# Side-chain replacements in a nanobody against an HPt domain

A helical tyrosine of the target, an HPt domain-containing protein from Bacteroidota, lies against the CDR1 loop of the starting nanobody. All structures and effects described here are computed predictions, not measurements.

Target: MEQPNLNYIKELSGGDAGFEKKLIGVVQTELPQEIAEYEGNMNDSAFAKAAENVHKIKHKLGIVGLEKGYELAIAYEDELKEGKSTLKEEFDSILTAVIHFIKDL

Starting nanobody: QVKLEESGGGLVQAGRSLRLSCAASEHFFAISDMGWFRQAPGKERESVAVINLDDGSTSYADSVKGRFTISRDNAKKTLYLQMNSLKPEDTAVYYCAAELWFLGGLVSWGQGTQVTVSS

The predicted pose of the binder on its target:
């Protein structure tokens, strides 16, 4: 089963610790707020706005090594634009795992 | 750094087509924009086509509008440039470039591929 990790960040950084710290920091700062906005929009059934949130969130899933999670987010974004939310539980469980992962970095 | 490798260049007769490819070493997750640039002998490097990876919007140099098309395949980590109705003036080394969204526009460049259009 796919787990969050720093492999992509480390490959992109190429051994530059300052670059690595900056990218980790951006994820730690932005992702919780993007998730909070997503949750608010889902609570309001504002699926088009939630799709915009998922669009931003999916890139950070990829950055923290979740390639399958990224592909799920693409499908989820598309269905939200159509007013469907069949992938919500799976997507939300990925978010829970990622939040726990980035908390202690 | 993202490593970029161009291919698909060559010698081609005016009016014909070529498709350039740019293979990236990493998935595009952290990349905001990608583009094709070209440099003819004795001239400065110029933008040819740019695609925003977030919303898919594209822009083209006036000299190539209607003839060139930029596209990407995220699964293959590849950027493309379809070049139709080629002219001798399109002769140049073509470079692929990628811009990262979080470091003030840090750009990675490929090594370039030569395109030569003969009349």
């Amino acid at each position: 089963m796919e787990q969050p990790n720093l492999n992509y960040i480390k490959e992109l950084s190429g051994g530059d610790a300052g670059f690595e710290k900056k990218l980790i920091g951006v994820v730690q700062t932005e992702l919780p707020q993007e998730i909070a906005e997503y949750e608010g929009n889902m609570n309001d059934s504002a699926f088009a706005k939630a799709a915009e949130n998922v669009h931003k969130i999916k890139h950070k899933l990829g950055i923290v090594g979740l390639e399958k999670g990224y592909e799920l987010a693409i499908a989820y974004e598309d269905e939200l634009k159509e007013g469907k939310s069949t992938l919500k539980e799976e997507f939300d469980s990925i978010l829970t795992a990622v939040i726990h992962f980035i908390k202690d970095l | 750094q993202v490593k970029l490798e161009e291919s698909g260049g060559g010698l081609v007769q005016a009016g014909r087509s070529l498709r350039l490819s740019c293979a990236a070493s990493e998935h595009f997750f952290a990349i905001s924009d990608m583009g094709w640039f070209r440099q003819a002998p004795g001239k400065e490097r110029e933008s040819v086509a740019v695609i925003n990876l977030d919303d898919g919007s594209t822009s083209y140099a006036d000299s190539v509008k209607g003839r060139f098309t930029i596209s990407r395949d995220n699964a293959k980590k590849t950027l493309y440039l379809q070049m139709n109705s080629l002219k001798p003036e399109d002769t140049a080394v073509y470079y692929c470039a990628a811009e990262l969204w979080f470091l003030g526009g840090l750009v990675s460049w490929g090594q370039g591929t030569q395109v030569t259009v003969s009349s």

Numbering is sequential along each chain, not by an antibody scheme. Replacements are always in the nanobody, and each mutant is made from the incumbent, the best design so far.

## 1. L100R and F102Y

In CDR3, Leu100 rests on target Phe19, and Phe102 on target Phe19, Leu23 and Val26. The mutant's affinity is estimated to be far below the incumbent's. No reliable pose emerges, perhaps because a charge and a hydroxyl arrive together at an apolar patch.

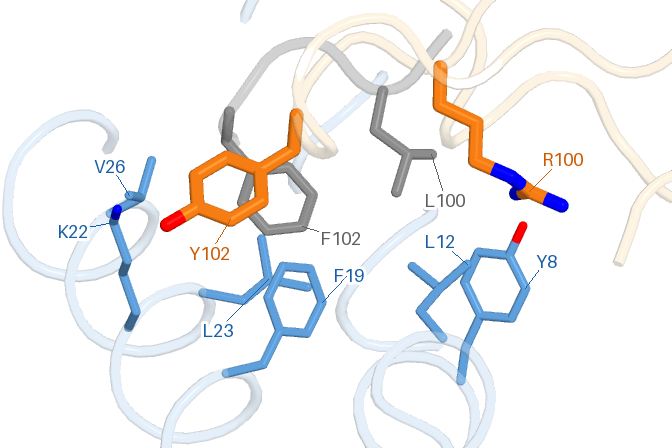
F102Y and L100R near target Phe19, Leu23 and Val26, with old side chains gray, new ones orange and target residues blue. Here and below, any dashes link polar atoms that lie close in one sampled model; the description keeps to bonds found in a majority of the models.

## 2. D33A and F102Y

The same tyrosine is paired with replacement of CDR1's Asp33, which has no steady target contact. Predicted binding is greatly diminished, and the pose is uncertain. Suspicion falls on the shared hydroxyl, which is costly to bury, although Asp33 could matter indirectly.

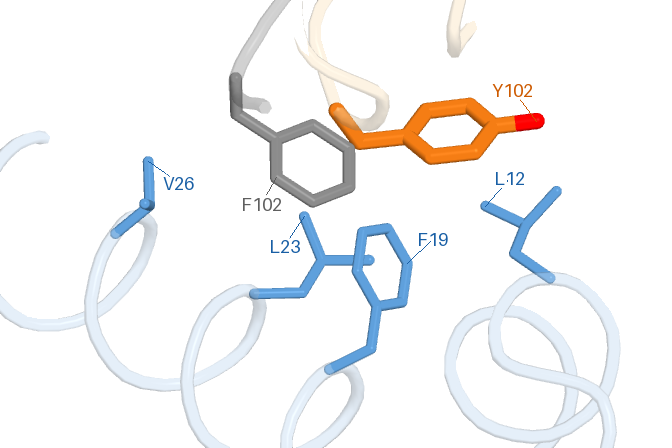
F102Y beside target Leu12, Phe19, Leu23 and Val26.

## 3. W101R and L106S

CDR3's Trp101 lies against target Ile63, and Leu106 against target Phe19. These replacements presumably make the binder inferior to the incumbent. The model cannot place it securely; polar side chains may be poor substitutes at two hydrophobic contacts.

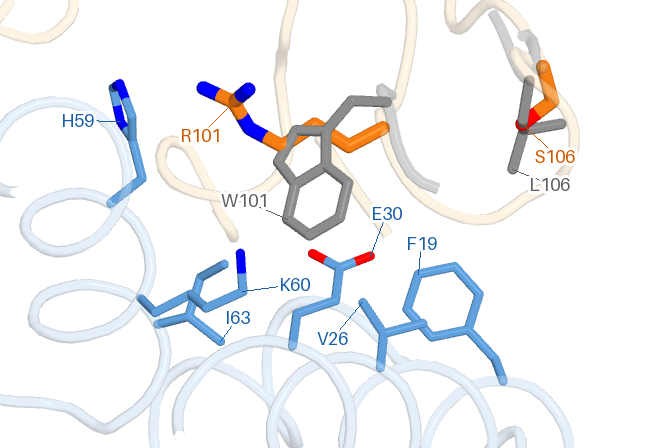
W101R and L106S, overlaid on the earlier pose, near target Phe19, His59 and Ile63.

## 4. E26L, F29I and F102L

In CDR1, Glu26 sits near the like charge of target Glu11, while Phe29 contacts target Tyr8, Gly62, Glu67 and Tyr70. Phe102 occupies the apolar patch. Together, the replacements leave predicted binding about as it is, and the incumbent stays.

Leu26 meets target Tyr8, Glu11 and Leu12. Ile29 keeps target Gly62 and Tyr70 and adds a backbone hydrogen bond with target His59. Leu102 touches target Val26 and Ile63, while Leu100 loses target Phe19. Relief of repulsion may offset the loss of two aromatic rings.

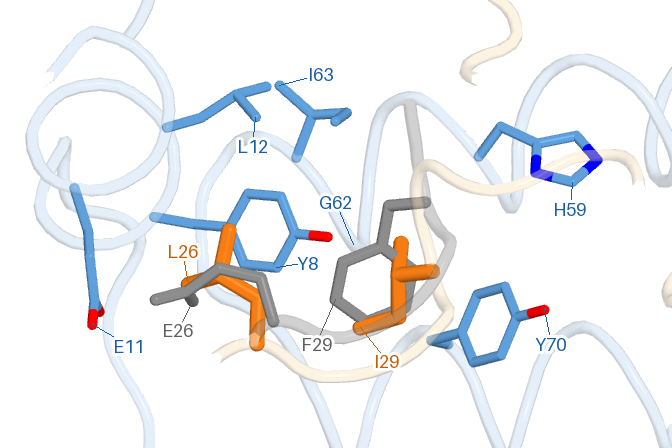
F29I and E26L among target Tyr8, Glu11, Leu12, Gly62 and Tyr70.

## 5. F29N and W101I

Phe29 spans target Tyr8 and Tyr70, and Trp101 covers target Ile63. Modeling suggests that the mutant loses much of its affinity. It has no dependable pose, plausibly because both loops give up broad packing surfaces at once.

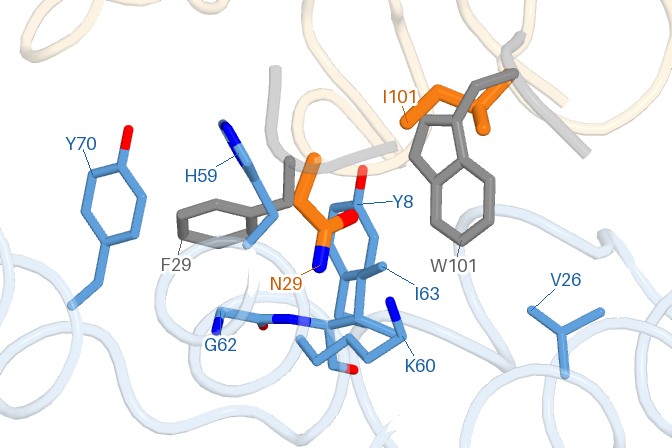
F29N and W101I, overlaid on the earlier pose, near target Tyr8, Ile63 and Tyr70.

## 6. A30I, L53I and L103G

CDR1's Ala30 nestles against target Tyr8 and Ile63, with a backbone hydrogen bond to the tyrosine. CDR2's Leu53 makes no lasting contact, and CDR3's Leu103 touches target Phe19 and Lys22. Estimated affinity is much lower than the incumbent's, with no settled placement. Isoleucine may crowd position 30, while glycine removes a packing side chain.

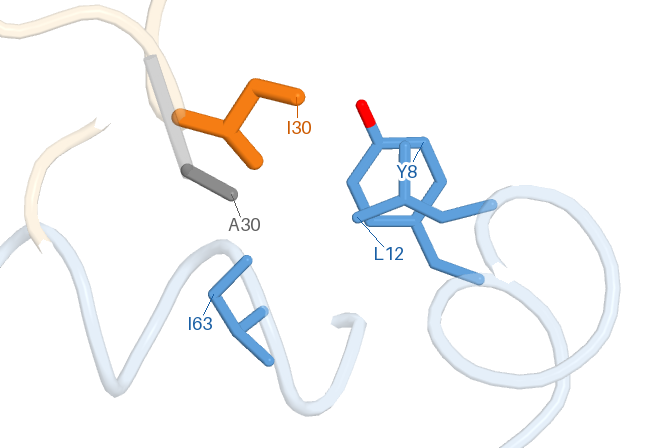
A30I beside target Tyr8, Leu12 and Ile63.

## 7. A30G and W101R

Ala30 and Trp101 both touch target Ile63. In this mutant, predicted binding is diminished. The pose is unresolved, but losing a methyl group and an indole could leave that isoleucine poorly covered.

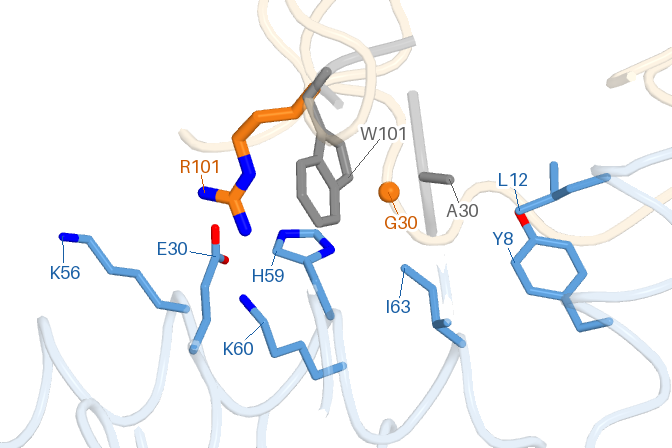
A30G and W101R near target Tyr8, His59, Lys60 and Ile63.

## 8. A30I and L103P

Ala30 adjoins target Tyr8 and Ile63, and Leu103 adjoins target Phe19 and Lys22. The pair presumably makes the binder far inferior to the incumbent. No convincing complex forms, and crowding at 30 cannot be separated from possible distortion of CDR3 by proline.

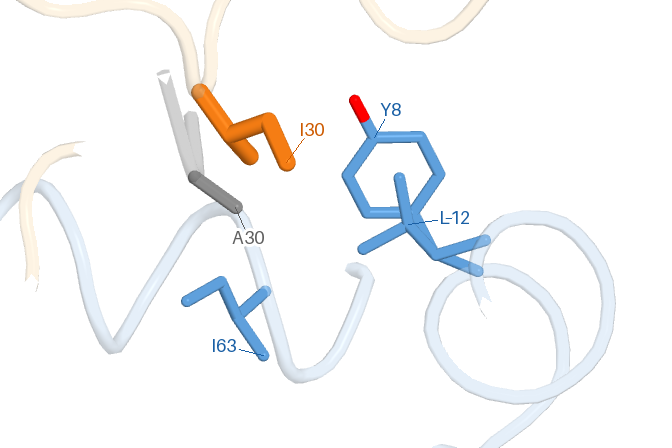
A30I with target Tyr8, Leu12 and Ile63.

## 9. E26L, L100E and L103I

Glu26 faces target Glu11, Leu100 touches target Phe19, and Leu103 touches target Phe19 and Lys22. These replacements greatly strengthen predicted binding, and the mutant becomes the incumbent.

Leu26 packs against target Tyr8, Glu11 and Leu12, Ile103 keeps its predecessor's partners, and Glu100 only grazes target Leu12 and Phe19. Elsewhere, Phe29 gains a backbone hydrogen bond with target Tyr8, and Phe102 reaches target Ile63. Exchanging repulsion for packing at 26 is a plausible contributor, though no replacement is isolated.

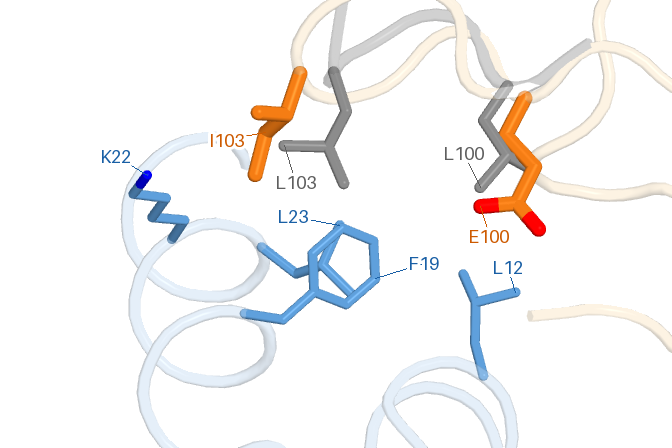
L103I and L100E near target Leu12, Phe19, Lys22 and Leu23.

## 10. D54N and F102L

CDR2's Asp54 hydrogen-bonds to target His55 and His59, and Phe102 now contacts target Leu23, Val27 and Ile63. Modeling suggests a large loss of affinity, without a trustworthy pose. Since Leu102 was tolerated in mutant 4, removing the carboxylate beside the histidines may be responsible, although the backgrounds differ.

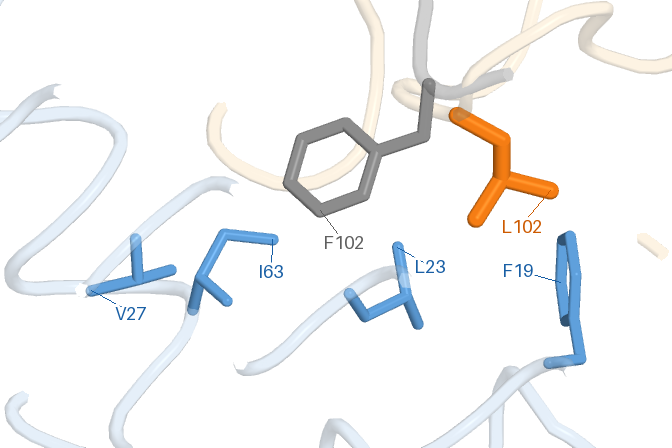
F102L among target Phe19, Leu23, Val27 and Ile63.

## 11. H27R, F29H and A30W

CDR1's His27, Phe29 and Ala30 each make a backbone hydrogen bond with target Tyr8, and the latter two also pack against it. Affinity is estimated to fall far below the incumbent's. The complex is poorly defined; tryptophan in an alanine's space could displace the whole loop.

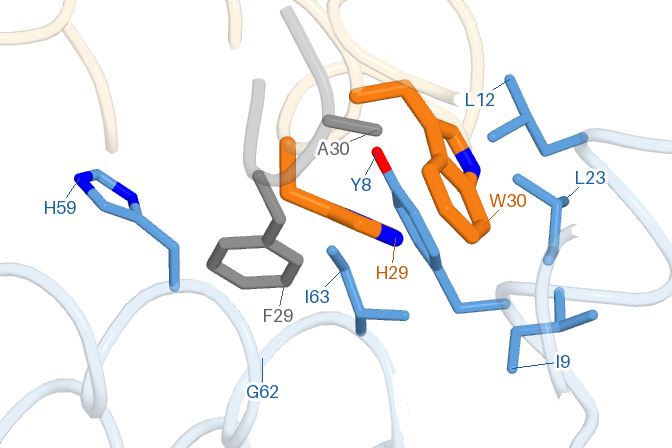
F29H and A30W, overlaid on the earlier pose, near target Tyr8, Gly62 and Ile63.

## 12. L26E, A30I and E100L

Leu26 and Ala30 flank target Tyr8, while Glu100 scarcely reaches the target. Predicted binding is sharply diminished, with no secure pose. Two replacements restore starting residues, so renewed repulsion from target Glu11 may compound crowding at 30.

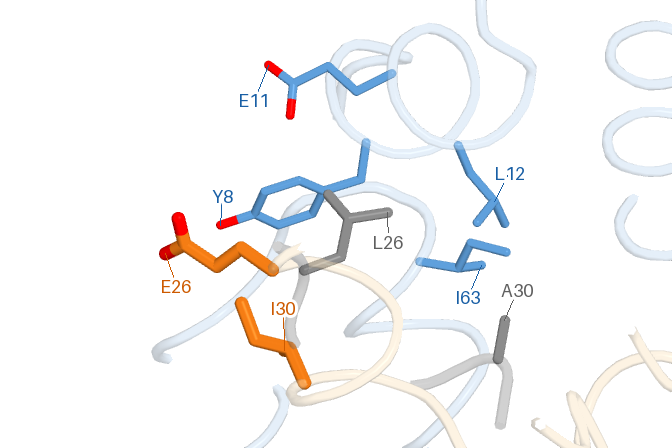
L26E and A30I near target Tyr8, Glu11, Leu12 and Ile63.

## 13. F29K and I103T

Phe29 contacts target Tyr8, Gly62, Glu67 and Tyr70, and Ile103 contacts target Phe19 and Lys22. The changes presumably leave the binder much inferior to the incumbent. Its placement is uncertain, but lysine may be unable to replace the ring's packing, even with a glutamate nearby.

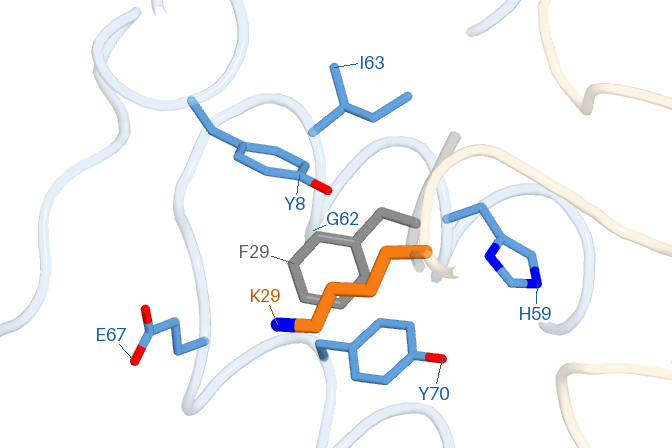
F29K among target Tyr8, Gly62, Glu67 and Tyr70.

## 14. F29Y and F102T

Phe29 bridges the two target tyrosines, and Phe102 lies on target Leu23, Val27 and Ile63. The replacements strengthen predicted binding, giving a new incumbent. Tyr29 packs against target Tyr8, Gly62 and Tyr70, whereas Thr102 retains only target Leu23. These reduced contacts do not explain the gain.

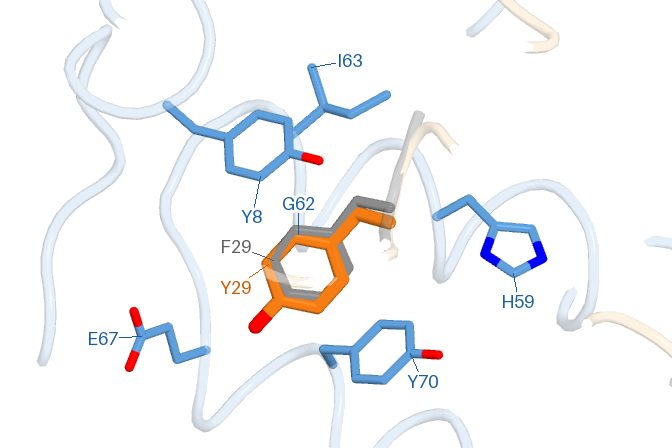
F29Y among target Tyr8, Gly62, Glu67 and Tyr70.

## 15. L26E, Y29F and D54E

Leu26 touches target Tyr8, Glu11 and Leu12; Tyr29 touches target Tyr8, Gly62 and Tyr70; Asp54 now simply rests on target His55. Modeling suggests that the mutant loses affinity heavily and lacks a reliable pose. Restored repulsion at 26 or a longer acid at 54 could contribute, as could the missing hydroxyl.

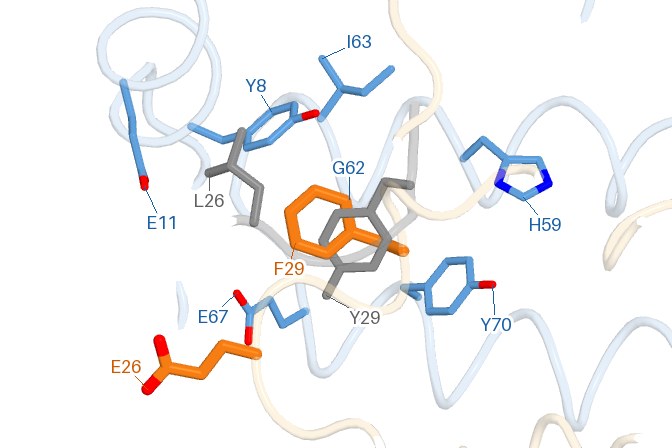
Y29F and L26E near target Tyr8, Glu11, Gly62 and Tyr70.

## 16. H27N, Y29M and L106Y

His27 bonds through the backbone to target Tyr8, Tyr29 packs against that same residue, and Leu106 touches target Phe19. Estimated affinity is far lower than the incumbent's, and the pose is indeterminate. Flexible methionine may support CDR1 less well, or tyrosine may be too bulky at 106.

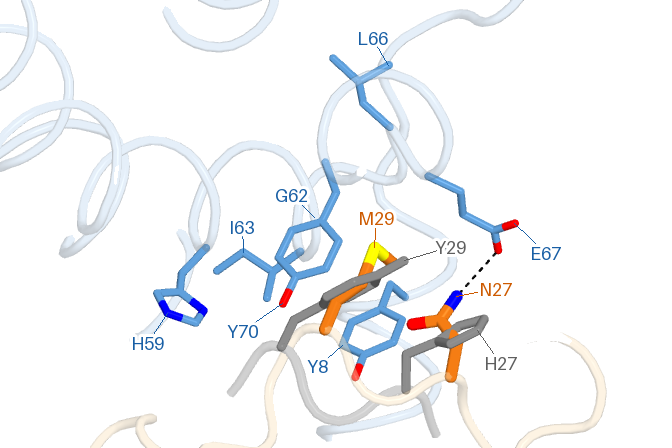
Y29M and H27N near target Tyr8, Gly62 and Tyr70.

## 17. T102F and I103T

Thr102 touches only target Leu23, and Ile103 touches target Phe19, Lys22 and Leu23. Predicted binding is enhanced, and this mutant takes over as incumbent.

Phe102 now reaches target Ile9, Leu12, Leu23, Val26, Val27 and Ile63, while Thr103 meets target Leu12, Phe19 and Leu23. The ring probably fills the hydrophobic patch, perhaps helped by a smaller neighbor. Threonine's acceptance here also points toward Lys29 as the liability in mutant 13.

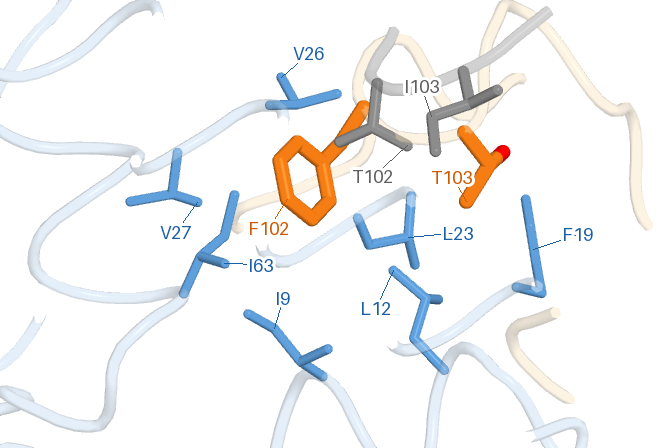
T102F and I103T among target Ile9, Leu12, Phe19, Leu23, Val26, Val27 and Ile63.

## The resulting design

Mutant 17 is the best overall, carrying E26L, F29Y, L100E and L103T relative to the start. Its interface is confidently modeled, and it is predicted to bind far better than the starting nanobody.

Final sequence: QVKLEESGGGLVQAGRSLRLSCAASLHFYAISDMGWFRQAPGKERESVAVINLDDGSTSYADSVKGRFTISRDNAKKTLYLQMNSLKPEDTAVYYCAAEEWFTGGLVSWGQGTQVTVSS

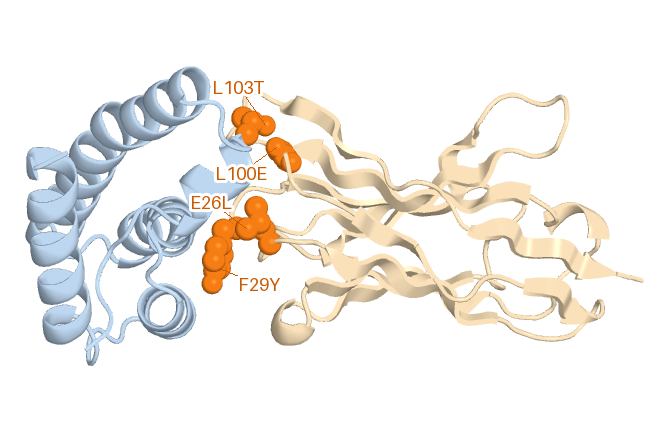
The final complex, with the target pale blue, the binder pale orange and side chains differing from the start as orange spheres.

## What the target asks of a binder

The predictions favor a CDR1 fitted closely around target Tyr8, with backbone hydrogen bonds from binder positions 27, 29 and 30. They favor leucine over an acid at 26, beside target Glu11, tyrosine or phenylalanine at 29, and alanine at 30. The best designs also keep Asp54 against target His55, and the framework's Gln1 forms a backbone hydrogen bond with target Leu12 in both the first and final designs.

In CDR3, the predictions favor Trp101 over target His59 and Ile63, Phe102 in the aliphatic patch around target Leu23, and Leu106 on target Phe19. Position 103 accepts leucine, isoleucine or threonine, and position 100 tolerates glutamate.

Replacements to avoid include asparagine, histidine, lysine or methionine at 29, bulk or glycine at 30, arginine at 101, tyrosine at 102, and glycine or proline at 103. Each appears only in mutants predicted to bind worse, but always alongside other changes, so its individual cost remains an inference.